The binder covered a mixed surface on a STAS/SEC14 domain-containing protein from Streptomycetaceae: a hydrophobic patch, two proline-rich loops and a helix bearing charged side chains.

Target sequence: MTTELDRDDFGRITHDPATGRLELEWFESTANMTDQDFRRSLDRLAELAEEHRPRHVVIDVTLFGFAPGPDTAHWREETIIPRYNDAGIEKFGFVMPPGSPPSGEPVPEPGADFPTGWFASRAALEAWLKQP

The starting design was a minibinder of 88 residues with three helices: MTKEEKRELYRFLIFILQILVFIYLAMRRKARKEEERRSEEERRRRRERIRRLKYIIYELMWKIIQEFPDDDPEEGQKVINLFLLFIF

Co-folded model of the target and the binder:
């Protein structure tokens, strides 16, 4: 049973313990987001990943409208990715807006112990998550 | 510089940016395929060069978004879509 663990103006985080999935869905309001808001949201996702230890994390970016600054991008790689590793995440997937450029097969990001994939549809993401 | 000339410059910069992202993705794909054939130190240096290129491209994308005119949302969306490949 999927449960909403958190919600704010910019997104919601849901958890399905049966599949071991934690999902962040960003809202259209992210067009008005700041770097501080973005950092707070990713801190919250990491906290919930540490608490619930999901096998899979999904982020739905189909409506995401914010471009984090370069310092925030560095912060994410240096601070958030290690927390995802410690939480034991096995797969990390993004649901992309229609028309997004192809990204290739999932591979680990720098510093990540888990592969990350970008998918043009939720169906493609689901197929990947079911693979052993 | 006129408004139209500035808009033409931004479209040219977005075109160059798309080429740079294509090169970055190709380099990353090639590095993944070659990792088993190189020493650990060579693999580390290659990954670091690719990481540096990633952040150079990221900074350019970010600057374009900050300066892009509001009345051309189609071009702005192209840059946002490229950002999503750099992980949010």
């Amino acid at each position: 049973m999927t449960t909403e663990l958190d919600r704010d103006d910019f997104g919601r985080i849901t958890h399905d313990p049966a599949t071991g999935r934690l999902e962040l869905e960003w809202f259209e309001s992210t067009a008005n987001m700041t770097d501080q808001d973005f950092r707070r949201s990713l801190d919250r996702l990491a906290e919930l990943a540490e608490e619930h230890r999901p096998r899979h994390v999904v982020i739905d970016v189909t409506l995401f409208g914010f471009a984090p600054g370069p310092d925030t991008a560095h912060w994410r790689e240096e601070t958030i990715i290690p927390r995802y590793n410690d939480a034991g995440i096995e797969k990390f997937g993004f649901v992309m807006p229609p028309g997004s450029p192809p990204s290739g097969e999932p591979v680990p990001e720098p510093g990540a112990d888990f592969p990350t994939g970008w998918f043009a549809s939720r169906a493609a993401l689901e197929a990947w998550l079911k693979q052993p | 510089m006129t408004k139209e000339e500035k808009r033409e410059l931004y479209r040219f910069l977005i075109f160059i940016l798309q080429i740079l992202v294509f090169i970055y993705l190709a380099m990353r794909r090639k590095a993944r395929k070659e990792e088993e054939r190189r020493s650990e130190e060579e693999r580390r240096r290659r990954r670091e060069r690719i990481r540096r290129l990633k952040y150079i491209i990221y900074e350019l994308m970010w600057k374009i978004i900050q300066e892009f005119p509001d009345d051309d949302p189609e071009e702005g969306q192209k840059v946002i879509n490229l950002f999503l490949l750099f992980i949010f």

All structures and binding effects here were model predictions, and experiments might show something different.

At the start, binder helix 2 lay along the target from Ala67 to Glu77. Helix 3 and the tail after it reached the hydrophobic patch, which included target Phe38, Val61, Phe64 and Met96, while helix 1 touched target Val107. Each variant was made by mutating the running best, initially the starting design.

## Variant 1: position 87

The p.Ile87Val variant's predicted binding paralleled that of the running best. In the binder's tail, Ile87 had only grazed target Arg76 and Phe94. The smaller valine rested against target Phe38 and Pro68 and made a backbone hydrogen bond to Arg76. These contacts brought no clear benefit, and the mutation was not kept.

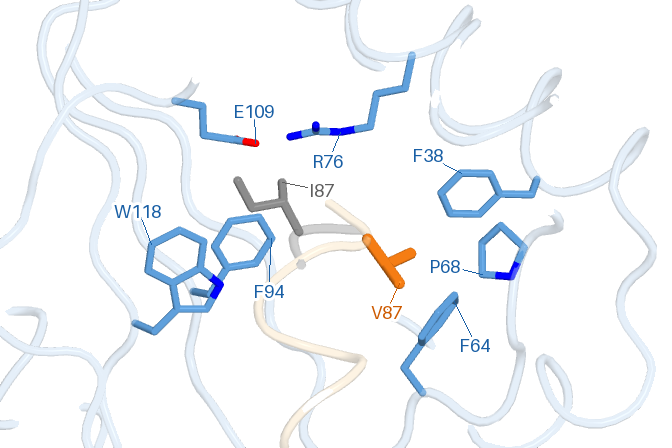
The p.Ile87Val site, with the old side chain gray, the new one orange, and target residues including Phe38, Pro68 and Arg76 blue. The close-ups each come from a single predicted structure, whose polar contacts are dashed; the text counts only contacts that most of the models share.

## Variant 2: position 58

After p.Tyr58Ile, the modelled complex held together about as before. On binder helix 2, Tyr58 had contacted target Pro68, Pro70 and Ala73 and hydrogen-bonded to the Pro68 backbone. Isoleucine retained only the Pro70 and Ala73 contacts, suggesting that hydrophobic bulk mattered more than the hydrogen bond, although contacts also shifted elsewhere. Tyrosine stayed.

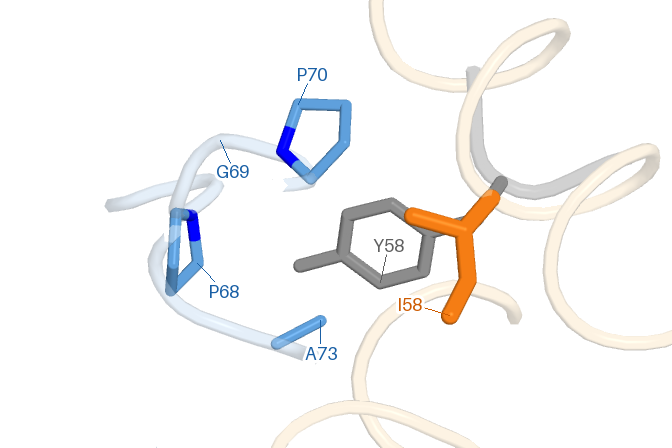
The p.Tyr58Ile site beside target Pro68, Gly69, Pro70 and Ala73.

## Variant 3: positions 84 and 88

Checked in silico, p.Leu84Pro with p.Phe88Met looked like an upgrade. In binder helix 3, proline preserved leucine's contacts with target Val61 and Met96 and its backbone hydrogen bond to Trp118, but lost Pro97. At the binder's tip, methionine kept phenylalanine's target partners Phe38, Phe64 and Pro68 and added Val61 and Phe94. A flexible chain may have fitted this patch better than a rigid ring, though neither mutation was tested alone. Both were carried forward.

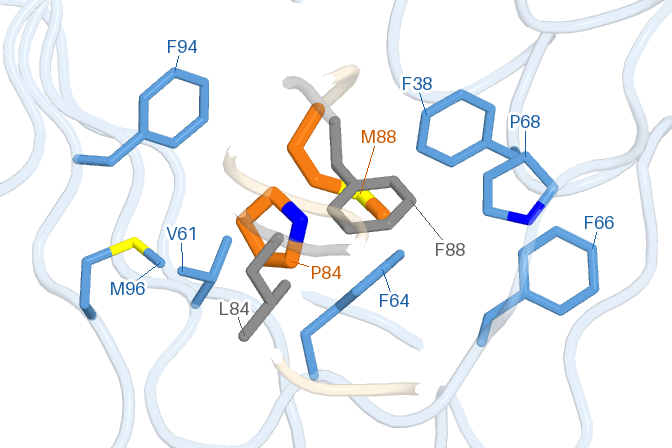
The p.Leu84Pro and p.Phe88Met sites among target Phe38, Val61, Phe64, Phe94 and Met96.

## Variant 4: positions 58 and 59

With p.Tyr58Gln and p.Glu59Lys, the binder was predicted to grip the target far worse. Both original helix 2 residues had leaned on target Pro70. The variant could not be placed reliably, so its contacts were unknown. Losing the ring, reversing the charge or both could have been responsible, and the pair was discarded.

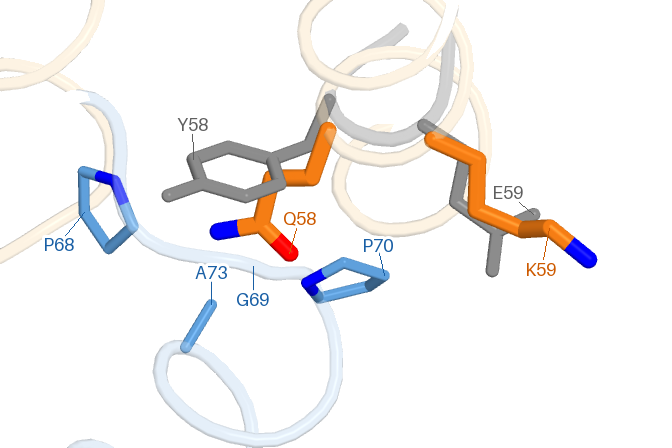
The p.Tyr58Gln and p.Glu59Lys sites with target Pro68, Pro70 and Ala73.

## Variant 5: position 58

The model estimated that p.Tyr58Gly greatly diminished binding. No trustworthy bound arrangement emerged, and tyrosine was retained. Glycine had no side chain to cover target Pro68, Pro70 and Ala73, and it also tends to destabilize helices. Either effect could explain why it fared so differently from isoleucine.

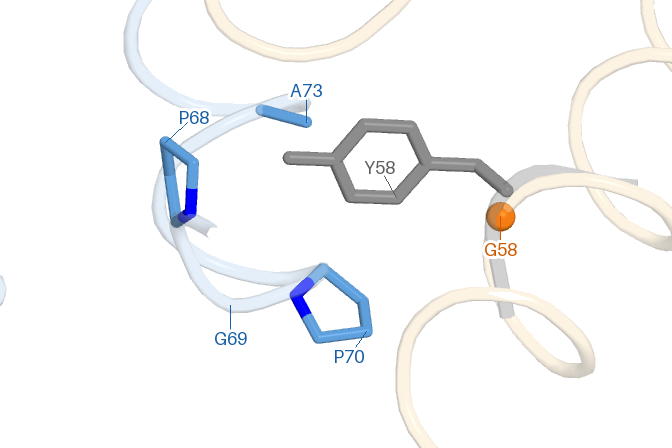
The p.Tyr58Gly variant laid onto the earlier design's pose, beside target Pro68, Pro70 and Ala73.

## Variant 6: position 51

Model output for p.Arg51Phe indicated impaired binding. Arg51, on binder helix 2, had formed a salt bridge with target Glu77. Phenylalanine still touched Glu77 and also reached target Pro110, but that packing apparently could not replace a positive charge near the acidic side chain. Arginine stayed.

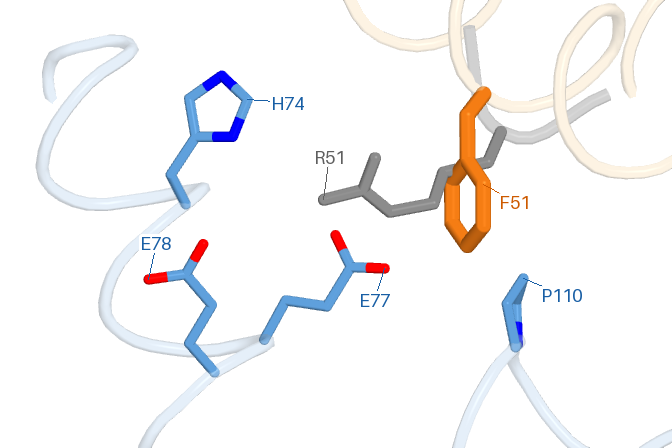
The p.Arg51Phe site with target His74, Glu77, Glu78 and Pro110.

## Variant 7: positions 28, 55 and 65

The variant carrying p.Arg28Ile, p.Tyr55Leu and p.Ile65Pro underperformed the running best by a wide margin in predicted binding. On binder helix 1, Arg28 had contacted target Val107 and Trp118. On helix 2, Tyr55 had hydrogen-bonded to target Glu77, and Ile65 had touched target Ala67. The variant had no dependable placement. Proline may have disrupted helix 2, but the three effects could not be separated, and all three mutations were dropped.

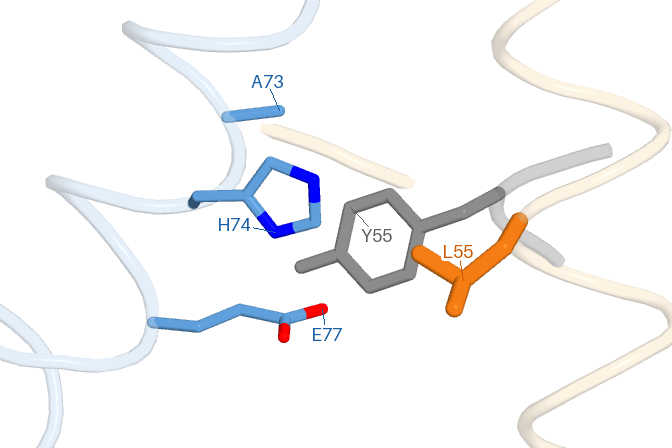
The p.Tyr55Leu site beside target Ala73, His74 and Glu77.

## Variant 8: positions 32, 55 and 86

Owing to p.Arg32Tyr, p.Tyr55His and p.Phe86Leu together, the modelled complex strengthened. Binder Tyr32 lay against target Val107 and Pro108, as arginine had. Binder His55 kept the contact with target His74 and the hydrogen bond to Glu77, but packed less widely than tyrosine. Binder Phe86 had skimmed target Arg76 and Glu109, whereas leucine had no lasting partner.

Elsewhere, helix 1 gained contacts with target Glu109, Pro110 and Trp118, while helix 3 lost contacts with Pro101. The binder may have settled differently, but no single mutation could be credited. All three entered the running best.

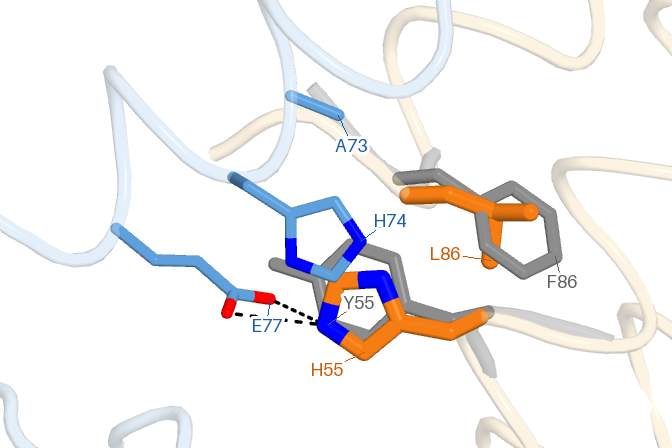
The p.Tyr55His and p.Phe86Leu sites, shown with target Ala73, His74 and Glu77.

## Variant 9: position 85

In silico, p.Leu85Tyr looked like an improvement. On binder helix 3, tyrosine maintained leucine's packing against target Met96 and Trp118 and added a hydrogen bond to the Pro101 backbone. It plausibly suited the edge of the patch, where its ring could cover nonpolar surface and its hydroxyl could reach a polar partner. Binder His55 also gained packing against target Ala73 and Glu77. The mutation was kept.

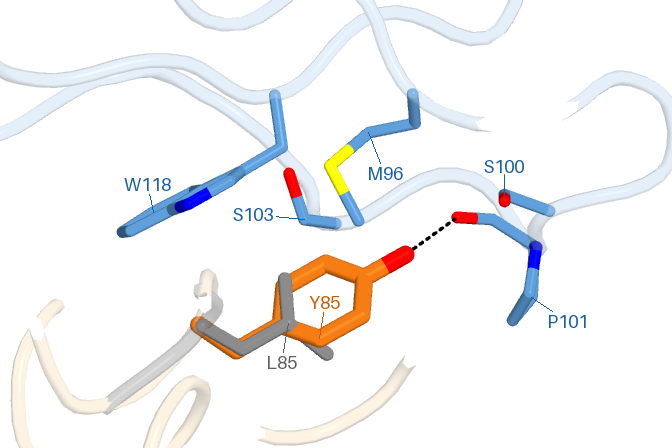
The p.Leu85Tyr site among target Met96, Pro101 and Trp118.

## Variant 10: positions 40 and 62

With p.Glu40Lys and p.Trp62Tyr, the binder's predicted grip was about the same. Binder position 40 made no persistent target contact in either form. Further along helix 2, tyrosine covered target Ala67 through Pro70 just as tryptophan had, suggesting that either flat ring suited this loop. The salt bridge from binder Arg51 to target Glu77 disappeared without an evident net cost. Neither mutation was adopted.

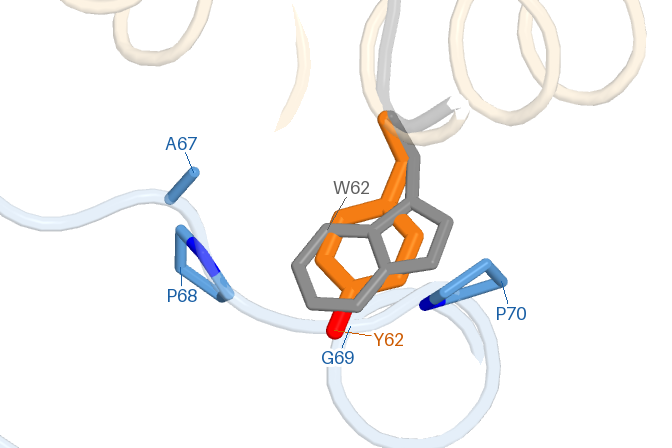
The p.Trp62Tyr site with target Ala67, Pro68, Gly69 and Pro70.

## Variant 11: positions 51, 81 and 85

The model estimated that p.Arg51Asn, p.Asn81Trp and p.Tyr85Val sharply reduced binding. Binder Asn51 touched target Pro110 and had no salt bridge to Glu77. Binder Trp81 turned a glancing contact with target Pro97 into packing, but Val85 kept only target Trp118, losing Met96 and the hydrogen bond to Pro101. The lost charge and reduced coverage were both plausible causes. The running best stood.

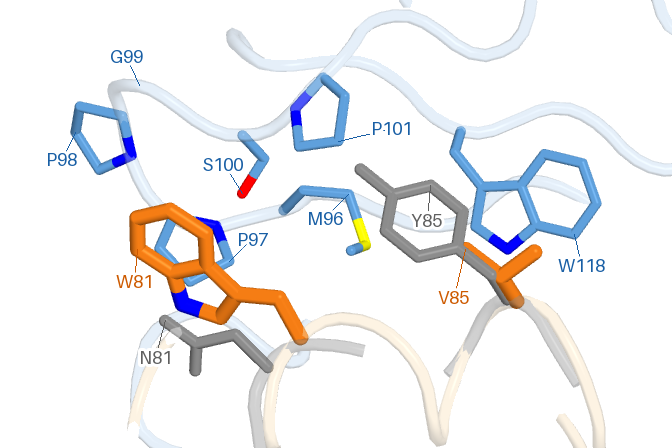
The p.Asn81Trp and p.Tyr85Val sites with target Met96, Pro97, Pro101 and Trp118.

## Variant 12: positions 25, 58 and 85

Model output for p.Leu25Tyr, p.Tyr58Asp and p.Tyr85Phe showed severely impaired binding. On binder helix 1, Tyr25 added target Pro102 and Ser103 to leucine's contact with Trp118. However, binder Asp58 lost tyrosine's contacts and put a negative charge near target Glu77, while binder Phe85 only brushed target Met96 and Trp118 and lacked the bond to Pro101. Repulsion and lost packing probably outweighed the additions, and the set was rejected.

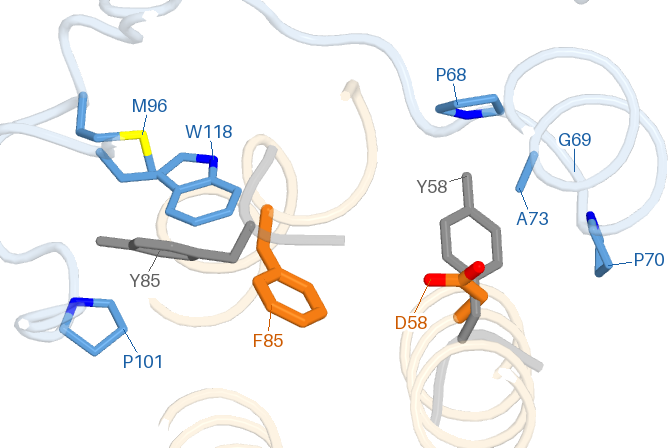
The p.Tyr58Asp and p.Tyr85Phe sites with target Pro68, Pro70, Met96, Pro101 and Trp118.

## Variant 13: position 51

The p.Arg51Lys variant's computed binding roughly matched the running best. Lysine rested on target Pro110 and gave up the salt bridge to Glu77. Since phenylalanine had also reached Pro110 yet fared worse, positive charge in this area seemed more important than that particular salt bridge. Arginine remained.

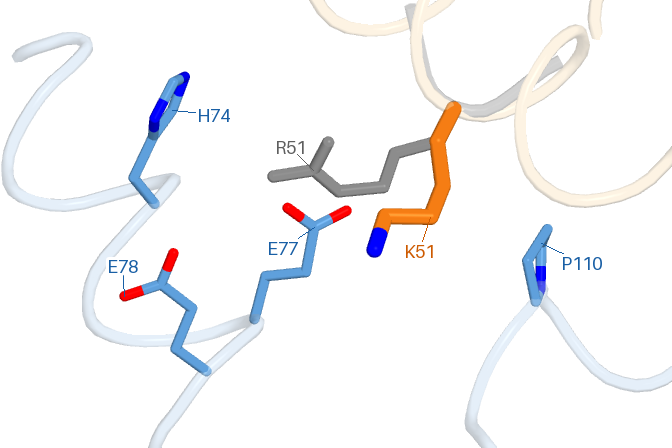
The p.Arg51Lys site near target His74, Glu77, Glu78 and Pro110.

## Variant 14: positions 24 and 47

After p.Tyr24Leu and p.Arg47Tyr, the predicted complex was about as stable as before. Both original binder residues had made only faint contact with target Pro110. Leu24 lost it, whereas Tyr47 settled against the proline. Binder Arg28 meanwhile lost its hydrogen bond to target Val107 and its contact with Trp118, so gains and losses may have cancelled. Neither mutation was kept.

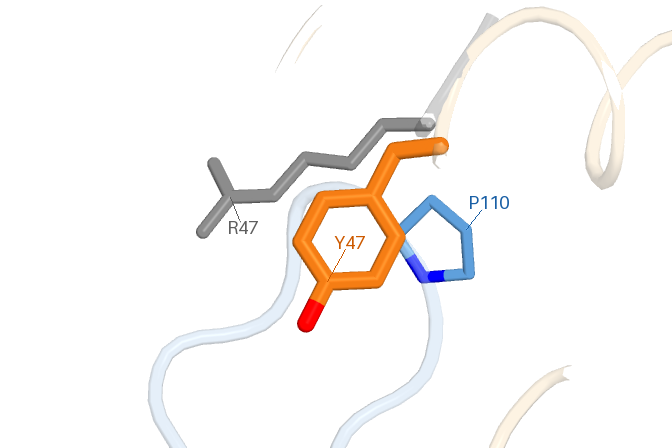
The p.Arg47Tyr site beside target Pro110.

## Variant 15: positions 29 and 51

Checked computationally, p.Arg29Gln with p.Arg51Glu looked like a major downgrade. On binder helix 1, Arg29 had hydrogen-bonded to the target Ser103 backbone and lain along Gly104, Glu105 and Val107. Glutamine retained only the last two contacts. Binder Glu51 replaced attraction to target Glu77 with likely repulsion, consistent with the other results at that position, though its share of the loss was unknown. Both were dropped.

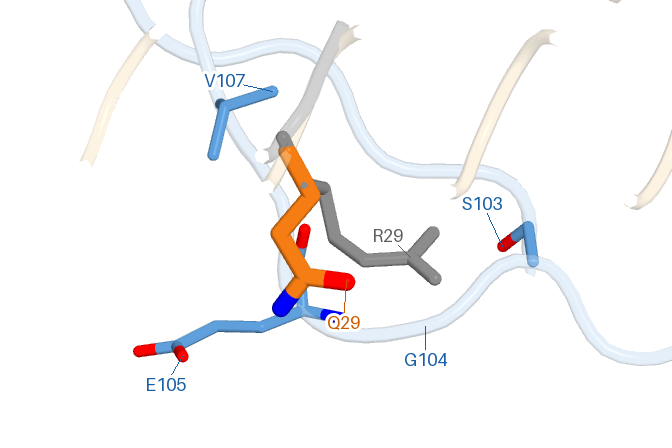
The p.Arg29Gln site with target Ser103, Gly104, Glu105 and Val107.

## Variant 16: positions 29, 80 and 81

With p.Arg29Met, p.Ile80Leu and p.Asn81Asp, the binder was predicted to hold the target less well. Like glutamine, binder Met29 kept target Glu105 and Val107 but lost Ser103 and Gly104. On helix 3, Leu80 contacted target Ala67 instead of Gly65, and Asp81 remained marginal. Binder Gln77 also lost its hydrogen bond to the target Phe64 backbone. The missing hydrogen bonds may have contributed, and the running best was unchanged.

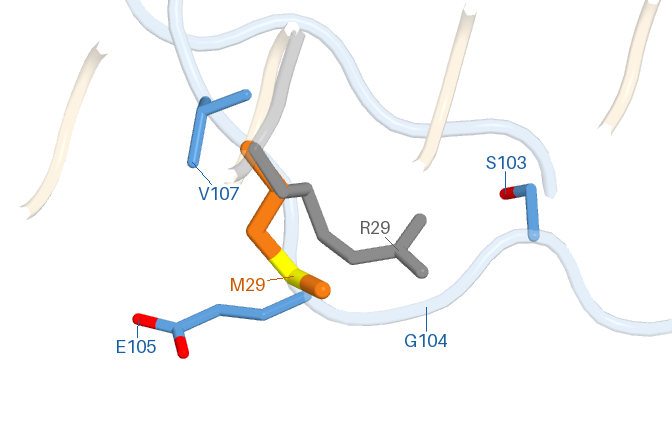
The p.Arg29Met site beside target Ser103, Gly104, Glu105 and Val107.

## What the target wanted

The overall best was variant 9, predicted to bind far better than the start. It carried p.Arg32Tyr, p.Tyr55His, p.Leu84Pro, p.Leu85Tyr, p.Phe86Leu and p.Phe88Met.

Final sequence: MTKEEKRELYRFLIFILQILVFIYLAMRRKAYKEEERRSEEERRRRRERIRRLKHIIYELMWKIIQEFPDDDPEEGQKVINLFPYLIM

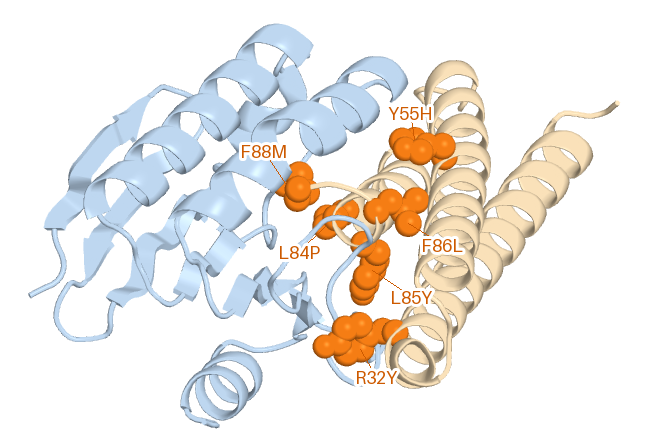
The whole final complex, with the target pale blue, the binder pale orange, and side chains that differ from the start as orange spheres.

At the hydrophobic patch, the predictions favored binder Pro84 and Met88 as a pair, along with Tyr85, which combined packing with a hydrogen bond to the target backbone. Only Tyr85 was isolated as an improvement; Tyr32, His55 and Leu86 were supported as a group.

Along binder helix 2, they favored a bulky aromatic or aliphatic residue at 58 and accepted either tryptophan or tyrosine at 62, both positions lying over target Pro70. Near target Glu77, they preferred arginine or lysine at binder position 51, with Lys54 and His55 supplying further polar contacts. On helix 1, the best design retained Arg28 and Arg29, which bonded to the target's loop backbone, though neither was mutated alone.

The predictions argued against glycine at 58 and against removing the positive charge at 51. Less directly, combined mutations warned against acidic residues near target Glu77, smaller polar residues at binder position 58, proline at 65, and giving up Arg29 or Tyr85.